# Swapping residues in a minibinder against an AraC family regulator

The target was an AraC family transcriptional regulator from Pedobacter.

Target sequence: MKSVWDHITALHDHVLSHLDDRLSLTDLAKKFNISASTMRKQFQKQYHISLYRFIQQNRMEKALLLLREGKLTIGEVGVAVGYFEPANFTNAFIKYYGLSPKHANEIRLPNSAQAS

Starting binder sequence: HQQQQDEEIIERLKELTAELMALLNADEFDAKKANRLIGELQNTLHDAENIDVDPFEDAYMDFQDMVYERAQQ

Computed backbone of the complex, before any changes:
Amino acid sequence: MKSVWDHITALHDHVLSHLDDRLSLTDLAKKFNISASTMRKQFQKQYHISLYRFIQQNRMEKALLLLREGKLTIGEVGVAVGYFEPANFTNAFIKYYGLSPKHANEIRLPNSAQAS
Amino acid sequence: HQQQQDEEIIERLKELTAELMALLNADEFDAKKANRLIGELQNTLHDAENIDVDPFEDAYMDFQDMVYERAQQ
């Protein structure tokens, strides 16, 4: 019998592999055969961050990496991390990092994982 | 002060979710407005760092998908 812990670990890994997808709460709950309420509560318990915020954090972190690679436009980076509207990506990025995507290279620090 | 700001965030989240539901149920779908409200909902959720907004986070995750699906019709 698979534990709820194991299902939530699988959810965690799925999210990291599918950041460009829509990742609806309803579809994820169906995919992992767990109620949305249980999934949300257990994810928070297991990872100490809400599922919503985990997705946003990882989307923003992937966006920074893609912007620094310099191979994609800002609009293309937004699509690659699951934003369907360019303005929503730009606004979310500014909210998360405090700088626009145009200045992504100014954000990169060796210790960026030490977010305060 | 902080309690007043938290109450304003919750009220704004309620307004945004109600407006999005109204757009999604309308016969004519205003995709541009719906996407703008999704962005406002996300920004308001970001401002809610110290309060429990789990129902609105749940709603955001499903609203994003519902808006996308409606725009494809």

All structures and effects on binding described here came from computation, not from experiment.

## Design 1: positions 38 and 57

The binder received valine in place of Ile38 and proline in place of Glu57. Ile38 had only grazed target Asn88, whereas Glu57 had hydrogen-bonded to target Ser50, rested against Tyr52 and formed a salt bridge with Arg53.

The pair was predicted to weaken binding greatly and was dropped. No reliable complex emerged. Proline probably both removed the glutamate's interactions and disturbed the binder's third helix, although its effect was not isolated.

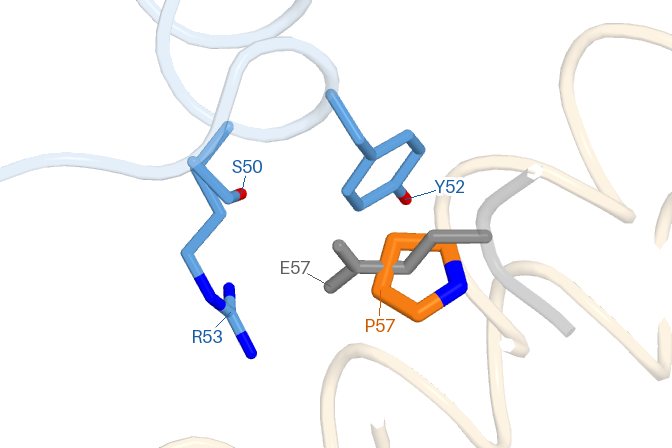
Proline in place of Glu57 near target Ser50, Tyr52 and Arg53, with the old side chain gray, the new one orange and target residues blue. Dashes in these pictures mark polar contacts in a single prediction; the text counts only contacts that most of the models share.

## Design 2: positions 35 and 48

This design put arginine in place of Asn35 and glutamine in place of Ala48. Asn35 had hydrogen-bonded to target Glu85 and, through its backbone, to Asn88; Ala48 had scarcely reached target Arg53.

These swaps were predicted to impair binding severely, so the parent sequence stood. The binder could not be placed with confidence, leaving the cause unclear. A positive charge near a target glutamate was evidently no guarantee of a gain.

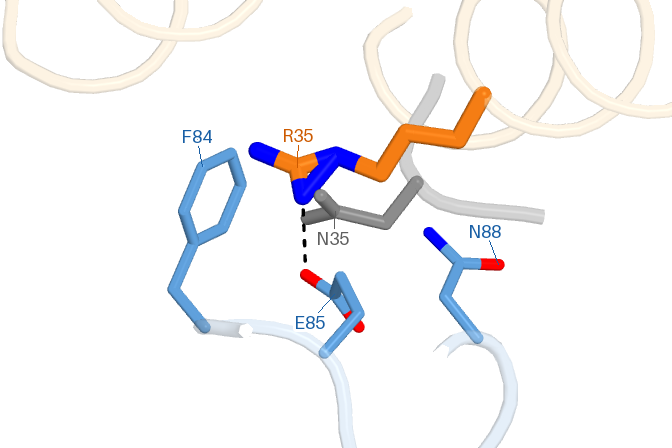
Arginine in place of Asn35, with target Phe84, Glu85 and Asn88.

## Design 3: positions 42, 45, 58 and 69

The swaps were asparagine in place of Gln42, lysine in place of Leu45, glutamate in place of Asp58 and aspartate in place of Glu69. On the target, Gln42 had hydrogen-bonded to Tyr83, Leu45 had leaned on Tyr52, and the acids had paired with Arg40 and Arg22, respectively.

Binding was predicted to weaken sharply, and none was kept. There was no dependable model of the complex, but placing charged lysine at a hydrophobic contact was one plausible cause.

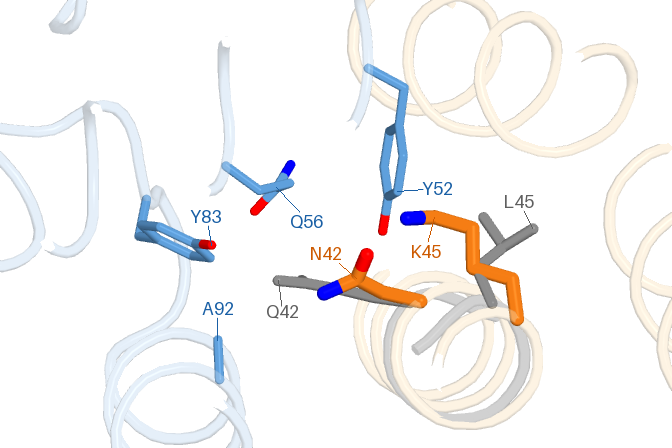
Asparagine in place of Gln42 and lysine in place of Leu45, overlaid on the parent's pose near target Tyr52 and Tyr83.

## Design 4: positions 62, 65, 68 and 69

The third helix took tyrosine in place of Asp62, glutamine in place of Asp65, glutamate in place of Tyr68 and aspartate in place of Glu69. Asp62 had hydrogen-bonded to target Leu25 and Thr26. The others had all contacted target Arg22, with Tyr68 also meeting target Phe84.

The combination was predicted to impair binding greatly and was discarded. Its position on the target was uncertain; losing the aspartate's hydrogen bonds along with an aromatic contact may have been too costly.

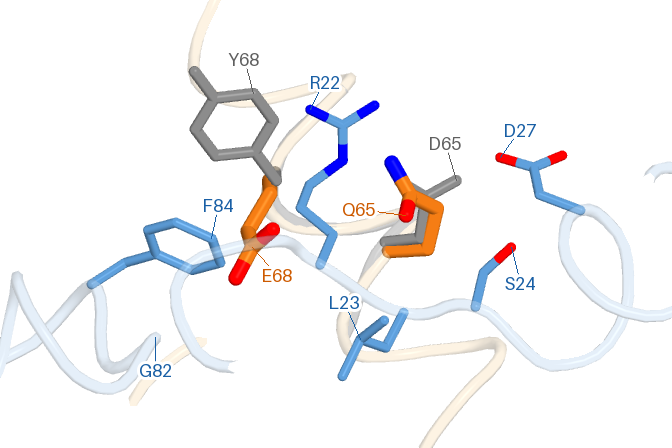
Glutamine in place of Asp65 and glutamate in place of Tyr68, overlaid on the parent's pose near target Arg22, Ser24 and Phe84.

## Design 5: positions 60, 61, 64 and 65

Next came glutamine in place of Tyr60, isoleucine in place of Met61, valine in place of Gln64 and tyrosine in place of Asp65. Tyr60 had lain against target Tyr52, and Met61 against target Leu25, Leu51 and Tyr52. Gln64 had brushed target Arg22, with which Asp65 formed a salt bridge.

Together they were predicted to weaken binding drastically, leaving the parent sequence unchanged. No convincing bound arrangement appeared, perhaps because the hydrophobic contacts around target Tyr52 had been disrupted.

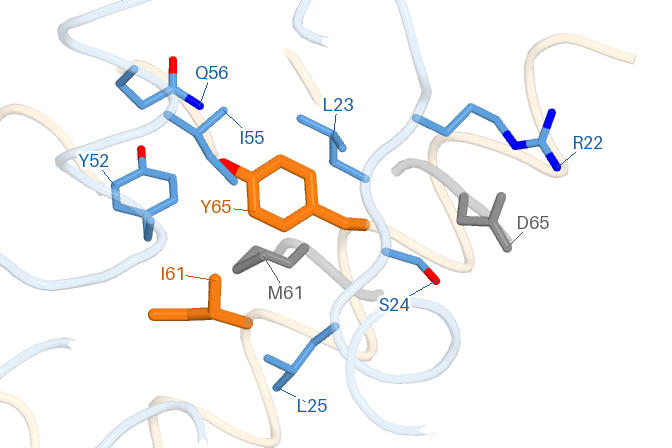
Tyrosine in place of Asp65 and isoleucine in place of Met61, overlaid on the parent's pose near target Arg22, Leu25 and Tyr52.

## Design 6: positions 42 and 61

Isoleucine in place of Met61 returned, now with glutamate in place of Gln42. The methionine had touched target Leu25, Leu51 and Tyr52, and the glutamine target Tyr83.

This was predicted to impair binding, and neither swap stayed. Glu42 preserved the contacts with target Tyr83, but Ile61 no longer reached target Leu51, and binder Asp62 lost its hydrogen bond to the target's Thr26 backbone. Shorter, branched isoleucine probably fitted this patch less well than flexible methionine.

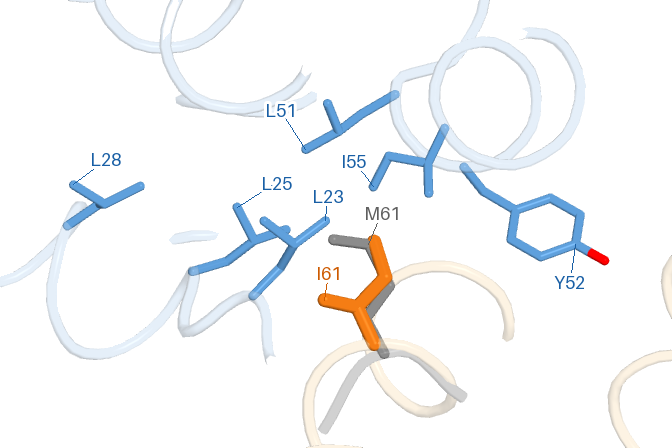
Isoleucine in place of Met61, among target Leu25, Leu51, Tyr52 and Ile55.

## Design 7: positions 48 and 62

The binder carried serine in place of Ala48, at the fringe of target Arg53, and leucine in place of Asp62, which had hydrogen-bonded to the target backbone at Leu25 and Thr26 and to the Thr26 side chain.

Binding was predicted to weaken, so the parent sequence remained. Leu62 still touched target Leu25, but its side chain could not form hydrogen bonds. Binder Asp65 picked up bonds to the same target segment, apparently without making up the loss.

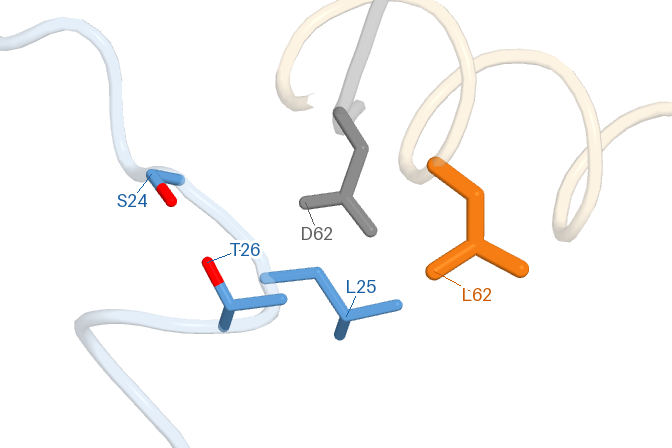
Leucine in place of Asp62, beside target Ser24, Leu25 and Thr26.

## Design 8: positions 39 and 43

This design had leucine in place of Gly39, which had made glancing contact with target Asn88, and glutamine in place of Asn43, which had rested on target Lys95.

The swaps were predicted to impair binding severely and were set aside. No trustworthy contacts could be read, though there may have been too little room for leucine where glycine had sat.

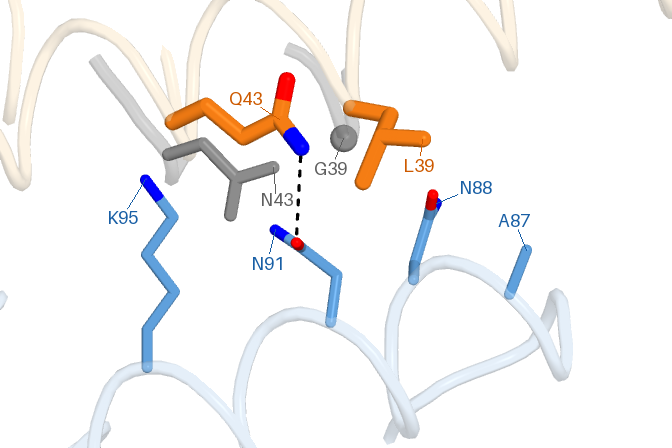
Glutamine in place of Asn43 and leucine in place of Gly39, near target Asn88, Asn91 and Lys95.

## Design 9: positions 35 and 64

Tryptophan in place of Asn35 accompanied asparagine in place of Gln64. Asn35 had hydrogen-bonded to target Glu85 and Asn88, while Gln64 had skimmed target Arg22, Arg59 and Gly82.

The pair was predicted to strengthen binding, and this design became the parent sequence. Trp35 gave up the hydrogen bond to target Glu85 but lay against both Phe84 and Glu85, keeping its backbone bond to Asn88. Asn64 stayed peripheral, so the broad ring's contact with the target phenylalanine was the likelier explanation, though neither swap was tested alone.

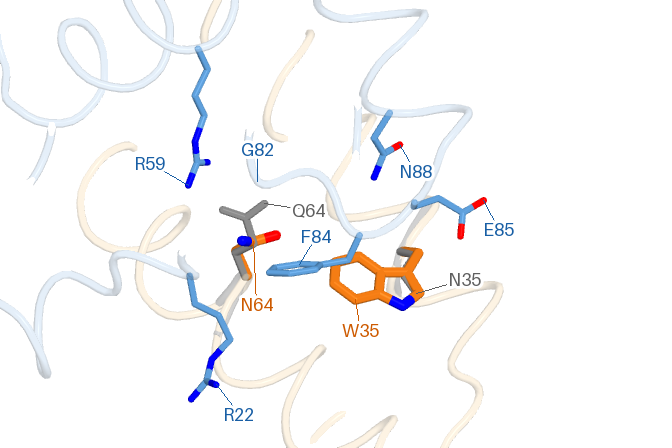
Tryptophan in place of Asn35 and asparagine in place of Gln64, with target Arg22, Phe84, Glu85 and Asn88.

## Design 10: positions 38 and 43

The second helix took tyrosine in place of Ile38, a loose neighbor of target Asn88, and glutamate in place of Asn43, which had sat against target Lys95.

Predicted to weaken binding, the swaps were not retained. Tyr38 gained no real contact, and Glu43 only grazed target Asn91 and Lys95. The design seemed to have surrendered a close contact without earning a salt bridge.

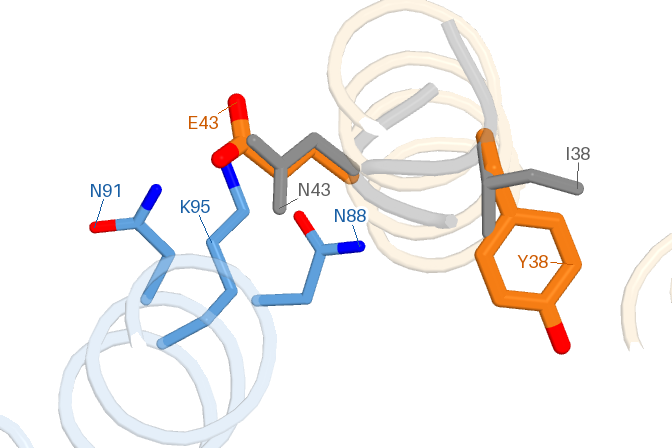
Glutamate in place of Asn43 and tyrosine in place of Ile38, near target Asn88, Asn91 and Lys95.

## Design 11: positions 42 and 54

Here the swaps were glycine in place of Gln42 and serine in place of Asp54. In the parent sequence, Gln42 had hydrogen-bonded to target Gln56 and Tyr83, and Asp54 had formed a salt bridge with target Arg40.

They were predicted to improve binding, and both joined the parent sequence. Gly42 and Ser54 hardly touched the target, while binder Asp58 settled against target Arg40. The contacts did not readily explain the gain, since the main visible change was a loss of polar interactions.

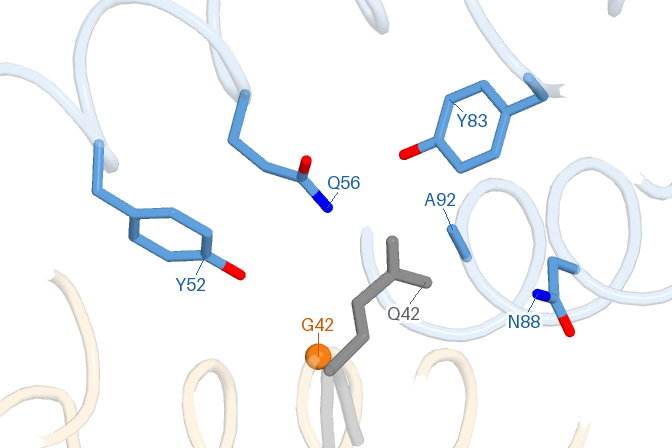
Glycine in place of Gln42, with target Tyr52, Gln56 and Tyr83.

## Design 12: positions 58 and 68

This design used asparagine in place of Asp58 and leucine in place of Tyr68. Asp58 had touched target Leu25 and paired with Arg40; Tyr68 had lain against target Arg22 and Phe84.

The changes were predicted to impair binding and were dropped. Leu68 kept the same partners, but Asn58 lost target Leu25 and exchanged the salt bridge for a hydrogen bond. The missing charge probably mattered, particularly with binder Asp54 already gone.

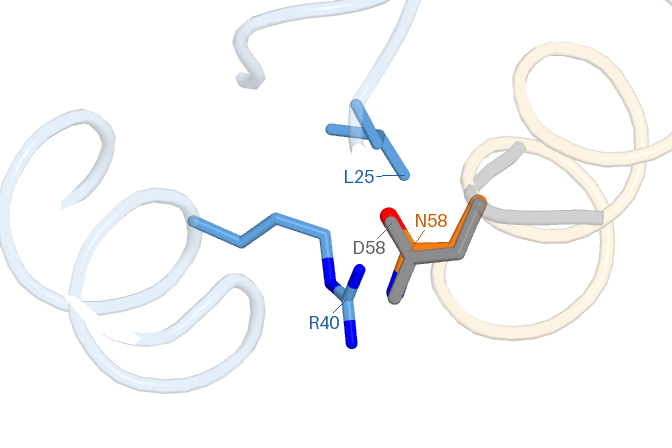
Asparagine in place of Asp58, beside target Leu25 and Arg40.

## Design 13: positions 45 and 61

Arginine in place of Leu45 came with phenylalanine in place of Met61. Both old side chains had pressed against target Tyr52, and the methionine also against target Leu25 and Leu51.

Binding was predicted to weaken greatly, and the parent sequence stood. The complex could not be modelled reliably. A charge and a rigid ring may each have been hard to accommodate around this hydrophobic patch.

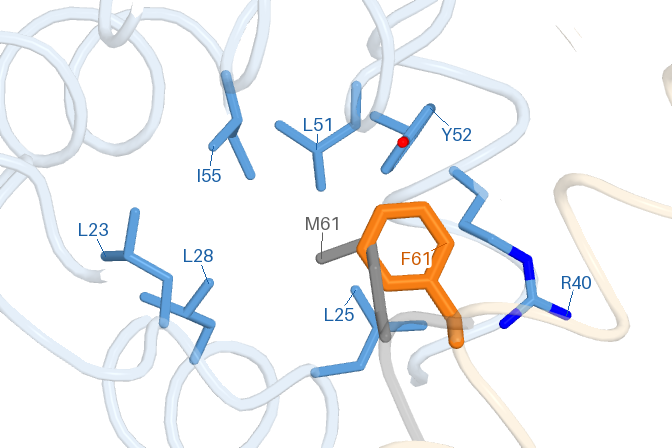
Phenylalanine in place of Met61, among target Leu25, Leu51, Tyr52 and Ile55.

## Design 14: positions 63, 65, 66 and 69

The binder received leucine in place of Phe63, alanine in place of Asp65, glutamine in place of Met66 and aspartate in place of Glu69. Phe63 and Met66 had made no lasting target contact. Both acids had paired with target Arg22, but Asp65 had also sat near the negative charge of target Asp27.

The set was predicted to strengthen binding and was carried forward whole. Ala65 nestled against target Arg22 and Ser24, and Asp69 lay along Arg22, keeping the salt bridge. Binder Met61 now reached target Ile55, and binder Asp62 hydrogen-bonded to target Ser24. A small, neutral residue at 65 may have eased repulsion and allowed a closer fit, but no swap was isolated.

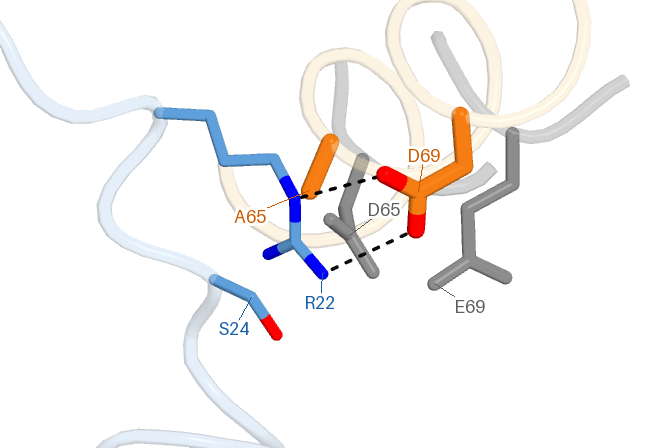
Alanine in place of Asp65 and aspartate in place of Glu69, with target Arg22 and Ser24.

## Design 15: positions 19 and 62

Glutamine in place of Glu19, which had no regular target partner, was paired with glutamate in place of Asp62, which had hydrogen-bonded to target Ser24, Leu25 and Thr26.

The swaps were predicted to leave binding about the same and were not adopted. Glu62 lost the bond to target Ser24 but kept those to Leu25 and Thr26, suggesting that a longer acid could do much the same job.

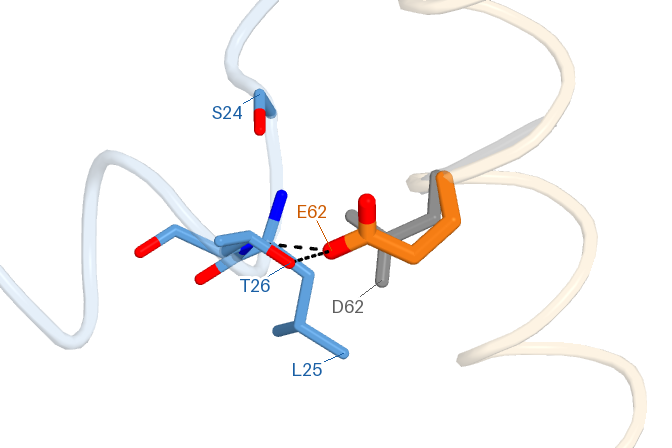
Glutamate in place of Asp62, beside target Ser24, Leu25 and Thr26.

## Design 16: positions 55 and 62

Glutamate in place of Asp62 appeared again, with serine in place of Pro55. The aspartate had bonded to target Ser24 through Thr26; the proline had lacked any persistent target contact.

Predicted binding was essentially unchanged, and the parent sequence was kept. Ser55 found no partner, while Glu62 hydrogen-bonded only to target Thr26 and rested on both Leu25 and Thr26. The added surface contact may have offset the lost bonds.

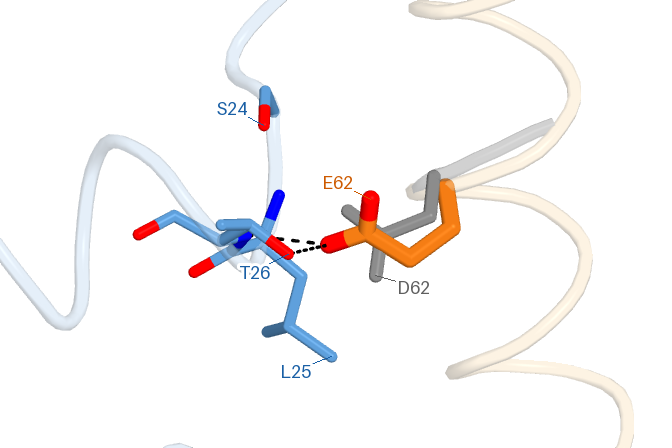
Target Ser24, Leu25 and Thr26 around glutamate in place of binder Asp62.

## Design 17: positions 38 and 49

This design put glutamine in place of Ile38 and arginine in place of Glu49, a loop residue. They had made only faint contact with target Asn88 and Arg53, respectively.

The pair was predicted to impair binding and was not kept. The new contacts were just as faint and offered no clear explanation, although Arg49 may have been repelled by target Arg53.

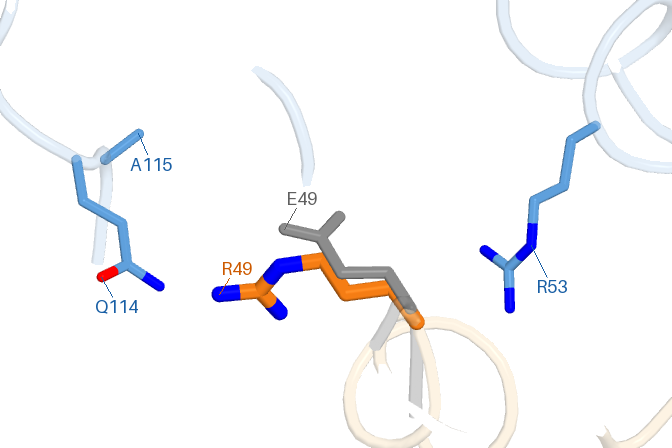
Arginine in place of Glu49, near target Arg53, Gln114 and Ala115.

## What this target wants from a binder

Design 14 was the best overall. Its swaps, accumulated from designs 9, 11 and 14, were predicted to strengthen binding greatly over the start.

Final binder sequence: HQQQQDEEIIERLKELTAELMALLNADEFDAKKAWRLIGELGNTLHDAENIDVSPFEDAYMDLNAQVYDRAQQ

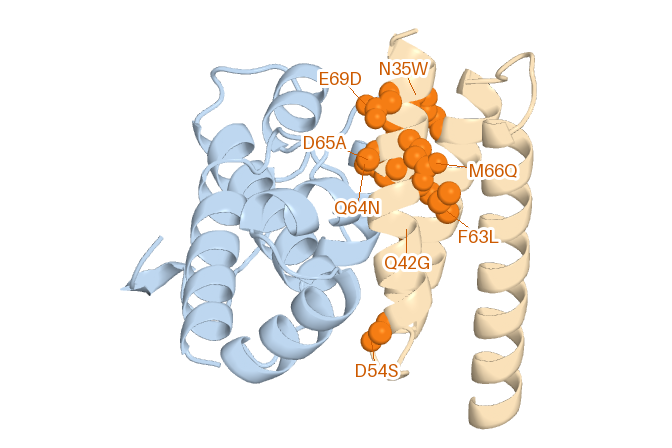
The final complex, with the target pale blue, the binder pale orange and side chains that differ from the start as orange spheres.

The predictions favored a hydrophobic center, with binder Leu45, Tyr60 and flexible Met61 around target Tyr52, and aromatic Trp35 and Tyr68 against target Phe84. They also favored acids at binder positions 47, 57, 58 and 69, facing target Lys95, Arg53, Arg40 and Arg22, respectively. Either aspartate or glutamate served at 62, accepting hydrogen bonds around target Thr26. Binder Asn43 and His46 rested on target Lys95, and the best design had small residues at 39, 42, 54 and 65.

The predictions disfavored designs with proline at 57, a positive charge at 45 or 49, a branched or aromatic residue at 61, bulk at 39, or no acid at 58 or 62. Because swaps always came in groups, each of these single-position preferences remained an inference.